The target is a MaoC like domain-containing protein: MLLGKTHKLGRKLEEISVGEKLSLTERIEDRDLLLYLGLTNDANPLYIQHDYASQTVYKKPIVPSIMLTGIITTAVSKYLPGPGSYIMKQEINFLKPVYHYATIQFLFEVTEINNDDQTVTIYVEAFDEIEERVLLANVLVSPPQII

The starting binder is a nanobody (VHH) of 126 residues: QVQLVESGGGLVQAGGSLRLSCAASGRTSGIRTMGWYRQAPGKQRELVAAITLTGRTRYGDFVKGRFTISRGNAKNTVYLQMNSLSVEDTAVYYCAAEDISLSVGKVRKADDFDYWGQGTQVTVSS

Here is the predicted structure of the unmutated complex.
Amino acid sequence: MLLGKTHKLGRKLEEISVGEKLSLTERIEDRDLLLYLGLTNDANPLYIQHDYASQTVYKKPIVPSIMLTGIITTAVSKYLPGPGSYIMKQEINFLKPVYHYATIQFLFEVTEINNDDQTVTIYVEAFDEIEERVLLANVLVSPPQII
Amino acid sequence: QVQLVESGGGLVQAGGSLRLSCAASGRTSGIRTMGWYRQAPGKQRELVAAITLTGRTRYGDFVKGRFTISRGNAKNTVYLQMNSLSVEDTAVYYCAAEDISLSVGKVRKADDFDYWGQGTQVTVSS
């Protein structure tokens, strides 16, 4: 009997249906910014310098958009379709800046299954604490497949 | 802690129109998709229409363009405009709402609603 999760793959294409949904809630923490900076060397003053950001329309440092994208890719890898999934394409619109310590609700929905290409299209919306949309996305994913 | 109240049902002649309303109250911050289901005597409950928070819509196959779901500016109210009604549309119509706060981190099936109204009767006479 296998008790661990290390051998589980996500769901195959035939196990996924249009209309399946996933909801995730994430609080954006400062420590994640340090990891982003270390990984990417993206030290944009808009993300890290209060002096600069206070002089912009944003008024204080904002969360780098790629950090929000990481939450989307993590959801694909963990849940829908799950481990072994390959993201082939992402189209993302960032509609509203996100600030540190914000709580963001991410909603995922399977909108299309393409049997010829063996792909799933996942529509993503994310909302801030006042229920305003901060991003939308379409993600093209190849579910796990063993030959 | 979410309550759904339907209104606008009643008796209407075949070919006529009705507009149903549903208002959500209570702790509505987690409410996203809202929709309408119907159940005629002796039949299973079936989807009529659903609308997401951002306005994406779905309809049951039997609707065939006759009904339109919409969402009010406050986003906690949904409407169902029903045109070209026939006797076969006679049913109790239920409002439903999805609360994403109740199922975080779980993949949900389509039309997996958490809250239901008490229903409003629609009767279409010939």
């Amino acid at each position: 009997m296998l008790l661990g999760k290390t051998h589980k793959l996500g769901r195959k294409l035939e196990e996924i249906s249009v209309g399946e949904k996933l909801s995730l809630t994430e609080r954006i923490e400062d420590r994640d910014l340090l990891l982003y900076l270390g990984l990417t060397n993206d030290a944009n003053p808009l993300y890290i310098q209060h002096d600069y950001a206070s002089q912009t329309v944003y008024k204080k440092p904002i969360v780098p958009s790629i950090m929000l994208t990481g939450i989307i890719t993590t959801a694909v890898s963990k849940y829908l379709p799950g481990p072994g999934s390959y993201i082939m394409k992402q189209e993302i619109n960032f509609l509203k800046p996100v600030y540190h310590y914000a709580t963001i609700q991410f909603l995922f929905e399977v909108t299309e299954i393409n049997n010829d290409d063996q792909t799933v299209t996942i529509y993503v919306e994310a909302f801030d604490e006042i229920e305003e949309r901060v991003l939308l996305a379409n993600v093209l994913v190849s579910p796990p497949q063993i030959i | 802690q979410v309550q759904l109240v339907e209104s606008g049902g009643g008796l209407v002649q075949a070919g006529g129109s009705l507009r149903l309303s549903c208002a959500a109250s209570g702790r509505t911050s987690g409410i996203r998709t809202m929709g309408w289901y119907r159940q005629a005597p002796g039949k299973q409950r079936e989807l009529v229409a659903a609308i997401t928070l951002t306005g994406r819509t779905r309809y049951g196959d039997f609707v065939k363009g006759r009904f339109t779901i919409s969402r009010g500016n406050a986003k906690n109210t949904v409407y169902l405009q029903m045109n070209s009604l026939s006797v076969e549309d006679t049913a109790v119509y239920y409002c439903a709402a999805e609360d994403i706060s109740l199922s975080v981190g779980k993949v949900r099936k389509a039309d997996d609603f958490d809250y239901w109204g008490q229903g409003t009767q629609v009767t279409v006479s010939s």

The site consists mostly of β-strands. On the target, Leu107 and Phe127 offer a hydrophobic patch, with acidic Glu109, Glu125 and Glu131 nearby. The binder's CDR1 and CDR2 loops face this region, while CDR3 makes backbone hydrogen bonds to the target strand carrying Lys21 and Ser23.

Numbering runs sequentially along each chain and follows no antibody scheme. All structures and binding effects described here are computed predictions rather than measurements.

## Candidate 1: Glu98 to Ser

Binder Glu98, in CDR3, only grazes target Lys21. With serine there, predicted binding is reduced, and the starting design remains the template, the design on which the next mutation is made. The mutant cannot be placed reliably on the target, but removing a negative charge near a lysine plausibly costs some attraction.

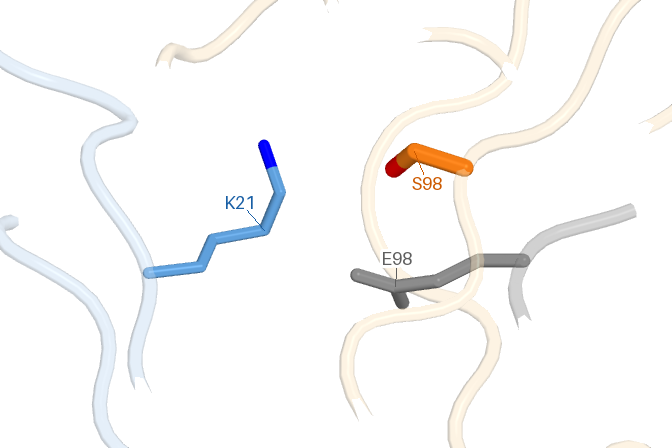
Glu98 to Ser beside target Lys21, with the old side chain gray, the new one orange and the target in blue. Throughout, dashed lines are the polar contacts of just the one model drawn; the discussion ignores those that don't recur across predictions.

## Candidate 2: Thr54 to Tyr

In CDR2, Thr54 hydrogen-bonds to target Glu125 and rests against target Phe127. The mutation is predicted to stabilize the complex, and this candidate becomes the template.

Tyr54 gives up Glu125 but keeps Phe127, reaches target Arg133 and hydrogen-bonds to the backbone of target Glu131. Binder Ile100 and Asp112 also gain backbone hydrogen bonds to target Ser23 and Lys21, respectively. The benefit may come from the ring's longer reach, from better seating of CDR3, or from both.

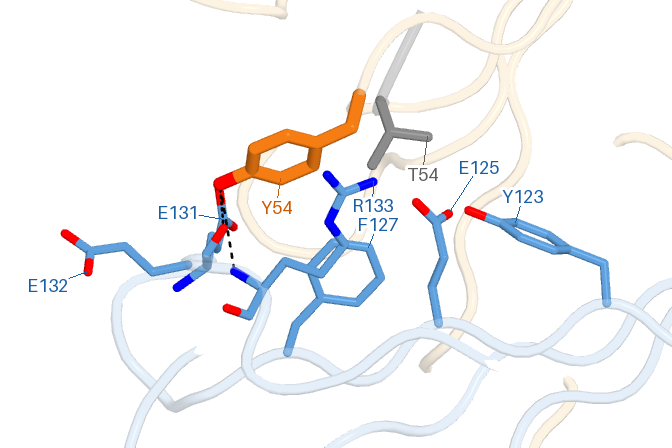
Thr54 to Tyr among target Glu125, Phe127, Glu131 and Arg133.

## Candidate 3: Val107 to Trp

Val107 of CDR3 nestles against target Glu20, Tyr79 and Leu80. Predicted binding is greatly reduced by tryptophan. No dependable bound arrangement emerges, probably because a space that suits valine cannot take a bulky indole.

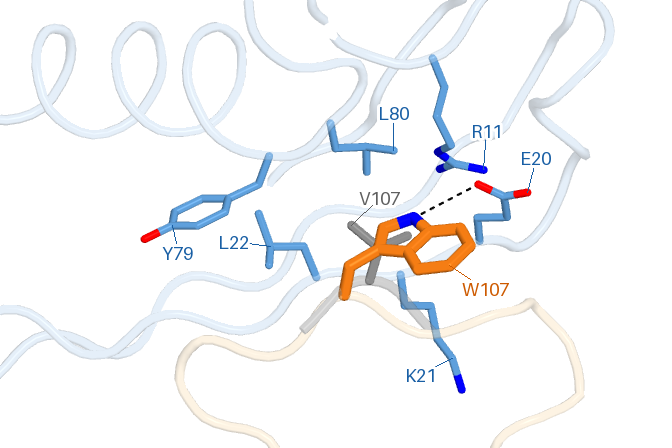
Val107 to Trp near target Glu20, Tyr79 and Leu80.

## Candidate 4: Ser29 to Gln, Arg32 to Tyr, Arg108 to Lys

In CDR1, Ser29 brushes target Glu131, while Arg32 forms a salt bridge with that glutamate, hydrogen-bonds to target Gln105 and lies across target Leu107 and Phe127. Arg108 of CDR3 pairs backbone to backbone with target Lys21.

Together the mutations are predicted to destabilize the complex severely, and none is kept. The binder's placement becomes uncertain, and this result alone cannot assign blame to any one change.

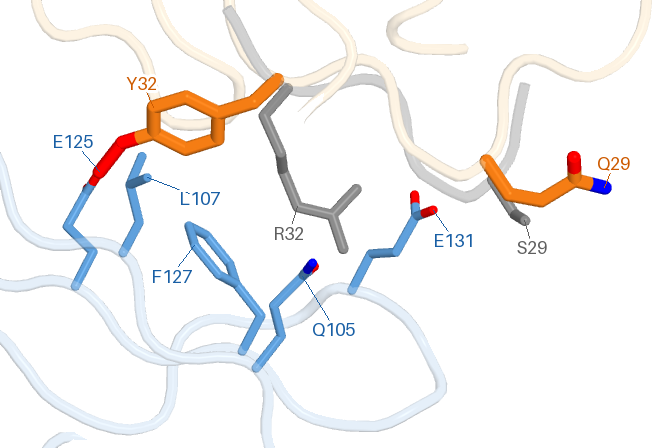
Arg32 to Tyr and Ser29 to Gln, with target Gln105, Leu107, Phe127 and Glu131.

## Candidate 5: Ser29 to Lys, Arg32 to Tyr, Ile100 to Tyr

Binder Ser29 and Arg32 start with the contacts just described. Ile100, in CDR3, touches target Ser23, Gln105 and Leu107. Predicted binding is improved, and all three mutations enter the template.

Lys29 hydrogen-bonds to the backbone of target Glu129. Tyr32 covers target Leu107 and Phe127 and hydrogen-bonds to target Glu125. Tyr100 keeps the backbone bond to Ser23 and the contacts with Gln105 and Leu107, adding a hydrogen bond to target Glu131. Elsewhere, binder Lys109 meets target Glu20, and binder Ala110 gains a backbone bond to target Lys21.

Tyrosine seems suited to a hydrophobic patch bordered by acids, though the credit cannot be divided. Candidate 4 also carries Tyr32, so the accompanying mutations evidently matter.

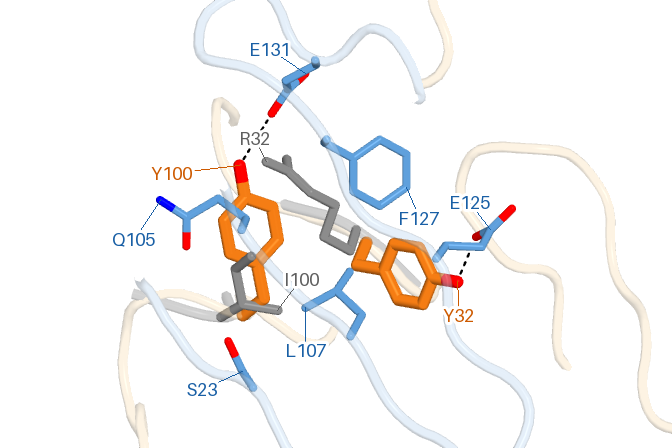
Ile100 to Tyr and Arg32 to Tyr, with target Ser23, Leu107, Glu125, Phe127 and Glu131.

## Candidate 6: Tyr54 to Asn

Binder Tyr54 contacts Phe127, Arg133 and the Glu131 backbone on the target. Asparagine reduces predicted binding. It hydrogen-bonds to target Tyr123 and Glu125 instead, and losses elsewhere include the salt bridge from binder Arg58 to target Glu109. The new polar bonds apparently do not repay the lost contacts, including the nonpolar one with Phe127.

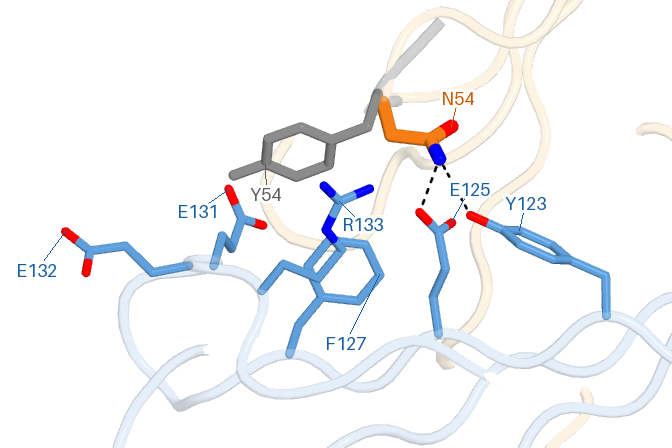
Tyr54 to Asn among target Tyr123, Glu125, Phe127 and Arg133.

## Candidate 7: Arg56 to Lys

Arg56 of CDR2 leans on target Tyr123 and forms a salt bridge with target Glu109. The swap is predicted to destabilize the complex. Lysine retains Tyr123 but loses the bridge, and some CDR3 contacts with target Glu20 and Lys21 disappear. Since the charge is the same, arginine's reach and shape probably matter.

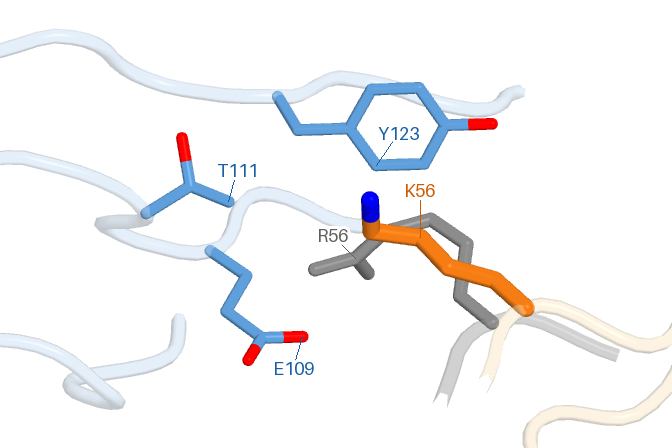
Arg56 to Lys beside target Glu109, Thr111 and Tyr123.

## Candidate 8: Val104 to Lys

In CDR3, Val104 sits against target Leu24. Predicted binding is reduced with lysine. The new side chain hydrogen-bonds to target Thr25 instead, and binder Ala110 loses its backbone bond to target Lys21. Exchanging a hydrophobic contact for a polar one seems a poor trade here.

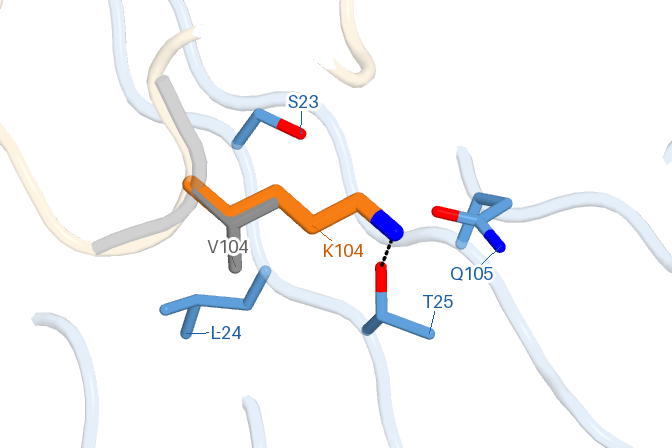
Val104 to Lys near target Ser23, Leu24 and Thr25.

## Candidate 9: Gly30 to Met

Gly30 of CDR1 makes only glancing contact with target Glu131. Methionine is predicted to destabilize the complex. It gains no closer contact, while binder Tyr100 loses its bond to Glu131 and CDR3 loosens around target Lys21. The loop may depend on glycine's backbone freedom.

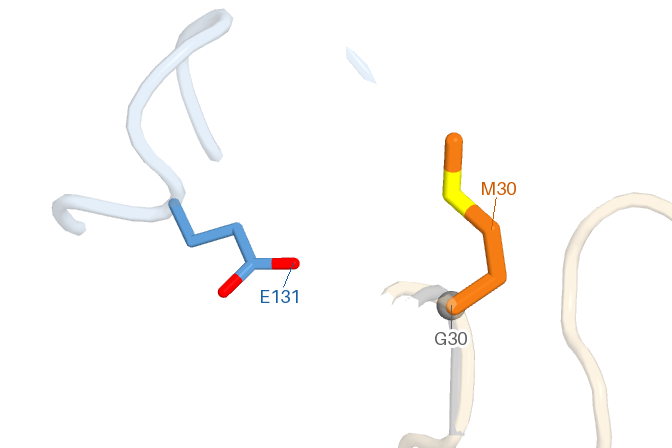
Gly30 to Met beside target Glu131.

## Candidate 10: Tyr32 to Leu

Binder Tyr32 lies over target Leu107 and Phe127 and hydrogen-bonds to target Glu125. With leucine, predicted binding is sharply reduced. The modelled complex is too uncertain to read, but hydrophobicity alone appears insufficient at this position.

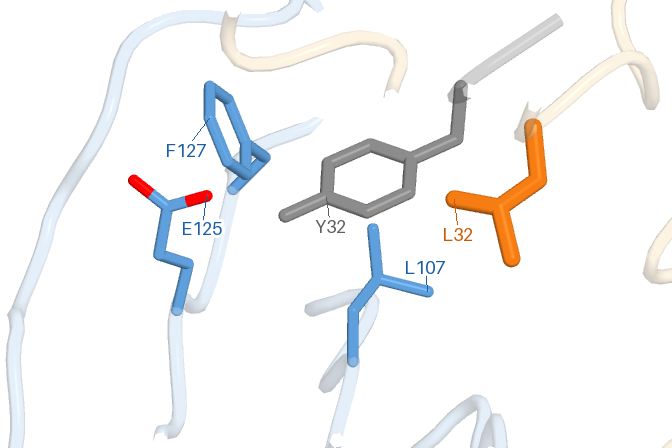
Tyr32 to Leu with target Leu107, Glu125 and Phe127.

## Candidate 11: Tyr32 to Ile

The same tyrosine, spanning the target's hydrophobic patch and Glu125, now becomes isoleucine. A large destabilization is predicted. Ile32 scarcely reaches target Leu107, misses Phe127 and Glu125, and some CDR3 contacts lapse. Both aliphatic replacements probably lack the length and polar tip that this position uses.

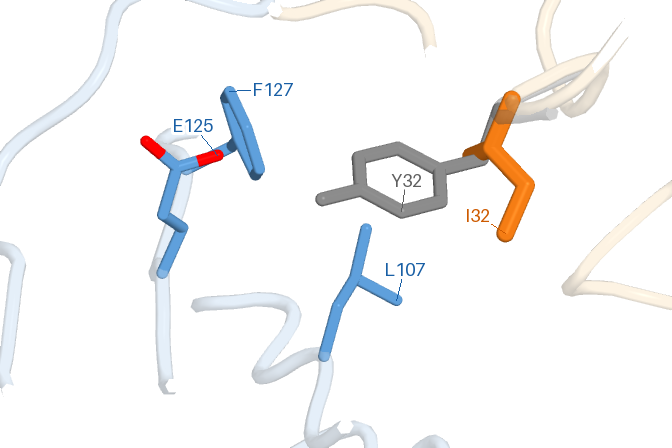
Tyr32 to Ile with target Leu107, Glu125 and Phe127.

## Candidate 12: Arg56 to Leu, Arg58 to Tyr, Phe113 to His

Both CDR2 arginines form salt bridges with target Glu109, and Arg56 also touches target Tyr123. Phe113 of CDR3 skims target Lys21. Predicted binding is greatly reduced, with no trustworthy bound structure. Stripping positive charge from around Glu109 is a likely cause, although no mutation is tested alone.

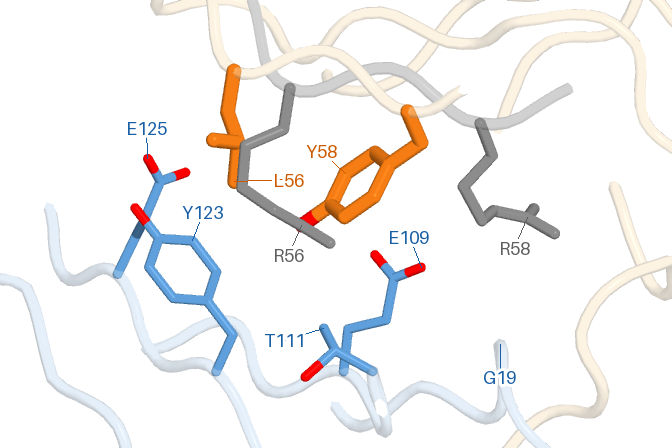
Arg56 to Leu and Arg58 to Tyr near target Glu109, Tyr123 and Glu125.

## Candidate 13: Gly30 to Arg, Thr52 to Ile, Val104 to Arg

Binder Gly30 lies at the fringe of target Glu131, Thr52 of CDR2 has no lasting target contact, and binder Val104 touches target Leu24. The combination is predicted to destabilize the complex strongly. Its contacts cannot be read with confidence, but the result echoes the separate losses at positions 30 and 104.

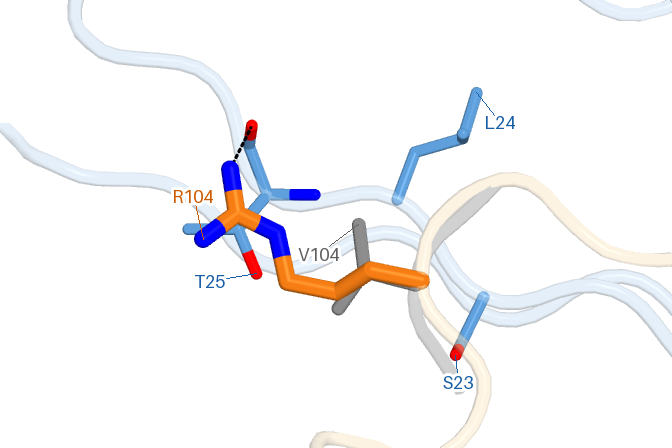
Val104 to Arg near target Ser23, Leu24 and Thr25.

## Candidate 14: Tyr54 to Thr

This mutation restores the starting residue in place of a ring that touches target Phe127 and Arg133. Predicted binding is essentially unchanged, and the template keeps Tyr54.

Threonine regains its bond to target Glu125 and still touches Phe127, which may offset contacts lost by binder Arg58, Tyr100 and Lys109. Tyrosine's advantage in candidate 2 thus seems to depend on the surrounding sequence.

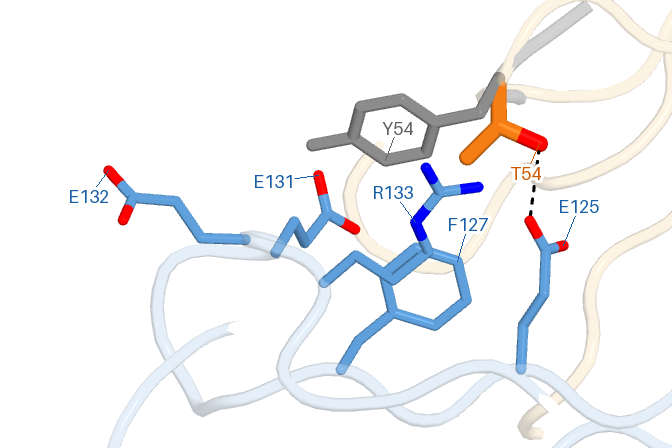
Tyr54 to Thr among target Glu125, Phe127, Glu131 and Arg133.

## Candidate 15: Thr52 to Val, Leu53 to Ile, Lys109 to Asn

In CDR2, Thr52 has no steady partner on the target and Leu53 lightly touches target Glu131. Lys109 of CDR3 forms a salt bridge with target Glu20, close to the like charge of target Arg11.

Predicted binding is much reduced, and the binder finds no convincing placement. Losing the bridge could be responsible, as could a reshaping of CDR2.

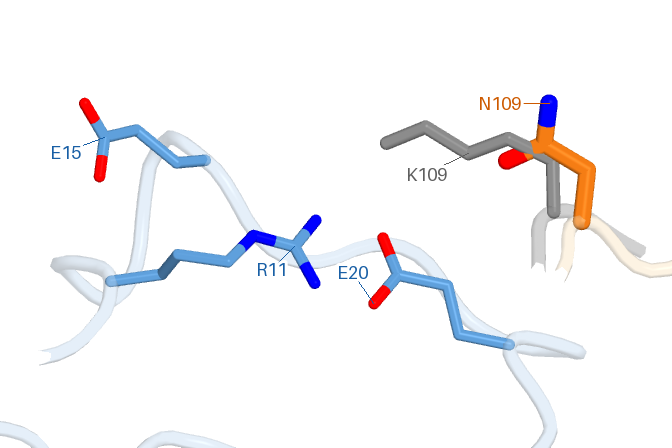
Lys109 to Asn near target Arg11, Glu15 and Glu20.

## Candidate 16: Tyr54 to Trp

Binder Tyr54, which lies against target Phe127 and Arg133 and bonds to the target's Glu131 backbone, becomes a larger aromatic. This leaves predicted binding about unchanged, so tyrosine stays.

Tryptophan preserves the ring contacts, but neither it nor binder Tyr100 hydrogen-bonds to Glu131, suggesting that those bonds are dispensable. Tyr, Thr and Trp all touch Phe127 in this template, which may be what separates them from Asn.

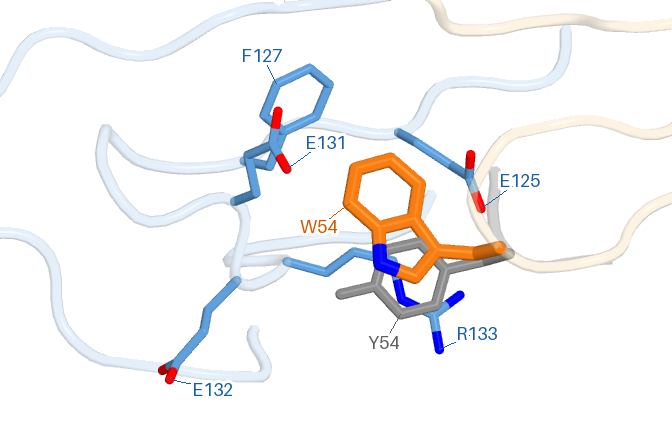
Tyr54 to Trp among target Phe127, Glu131 and Arg133.

## Candidate 17: Thr33 to Arg

Thr33, in CDR1, makes no persistent contact with the target. With arginine, predicted binding is greatly improved, and this candidate becomes the template. Arg33 forms a salt bridge with target Glu109, an attraction that apparently outweighs repulsion from nearby target Lys21.

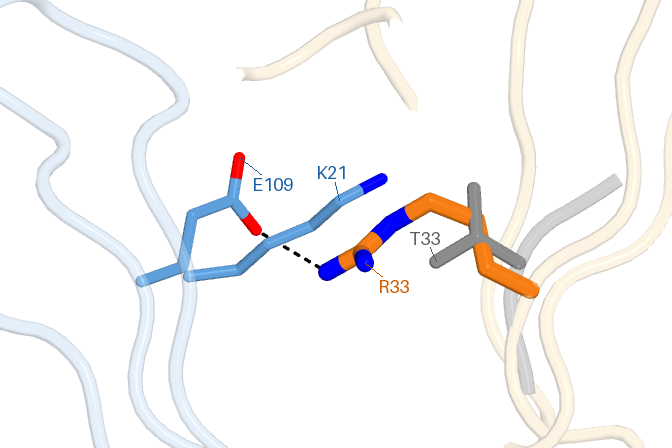
Thr33 to Arg with target Lys21 and Glu109.

## Candidate 18: Tyr100 to Arg

Binder Tyr100 rests on target Gln105 and Leu107 and hydrogen-bonds to target Glu131 and, through the backbone, Ser23. Arginine is predicted to destabilize the complex.

It keeps these partners and adds a salt bridge with Glu131 and a hydrogen bond to Gln105, so its own contacts do not explain the result. The cost may lie nearby: binder Lys29 loses its bond to target Glu129, and binder Gly30 and Leu53 lose contacts with Glu131.

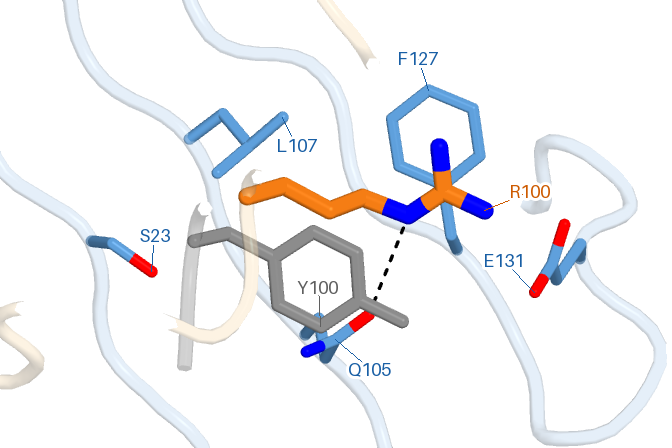
Tyr100 to Arg among target Ser23, Gln105, Leu107 and Glu131.

## The resulting design

Candidate 17 is the best overall, with predicted binding greatly improved over the start. It carries Ser29 to Lys, Arg32 to Tyr, Thr33 to Arg, Thr54 to Tyr and Ile100 to Tyr.

Its sequence is: QVQLVESGGGLVQAGGSLRLSCAASGRTKGIYRMGWYRQAPGKQRELVAAITLYGRTRYGDFVKGRFTISRGNAKNTVYLQMNSLSVEDTAVYYCAAEDYSLSVGKVRKADDFDYWGQGTQVTVSS

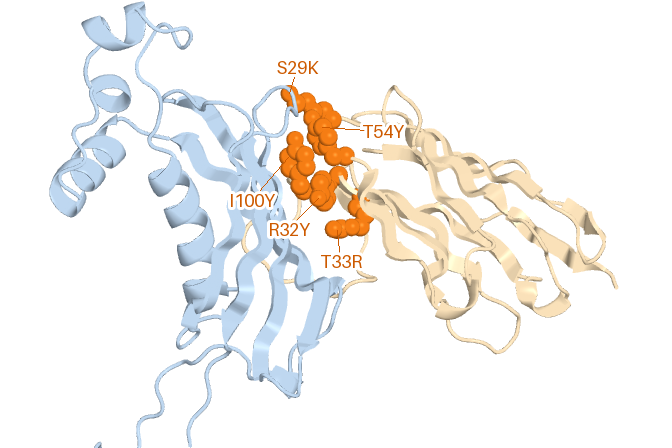
The final complex, with the target pale blue, the binder pale orange and side chains that differ from the start as orange spheres.

## What this target wants

The predictions favor arginines around target Glu109. Binder Arg33 gives the clearest single gain and shares that glutamate with Arg58 in the final design, where binder Arg56 rests on target Tyr123.

Around target Leu107 and Phe127, they favor tyrosines at binder positions 32 and 100, combining a broad ring with a polar tip. Position 54 is more tolerant, with Tyr, Trp and Thr comparable in the later template where all are tried, and Asn less favorable.

Along CDR3, the favored design pairs the backbones of binder Gly105 and Arg108 with target Ser23 and Lys21. It keeps compact hydrophobic side chains at 104 and 107, Glu98 opposite target Lys21, and Lys109 opposite target Glu20.

The predictions argue against aliphatic replacements at binder position 32, large side chains at 30 or 107, positive charge at 100 or 104, and lysine in place of Arg56. A new hydrogen bond or salt bridge is expected to help only if it outweighs the contacts it displaces.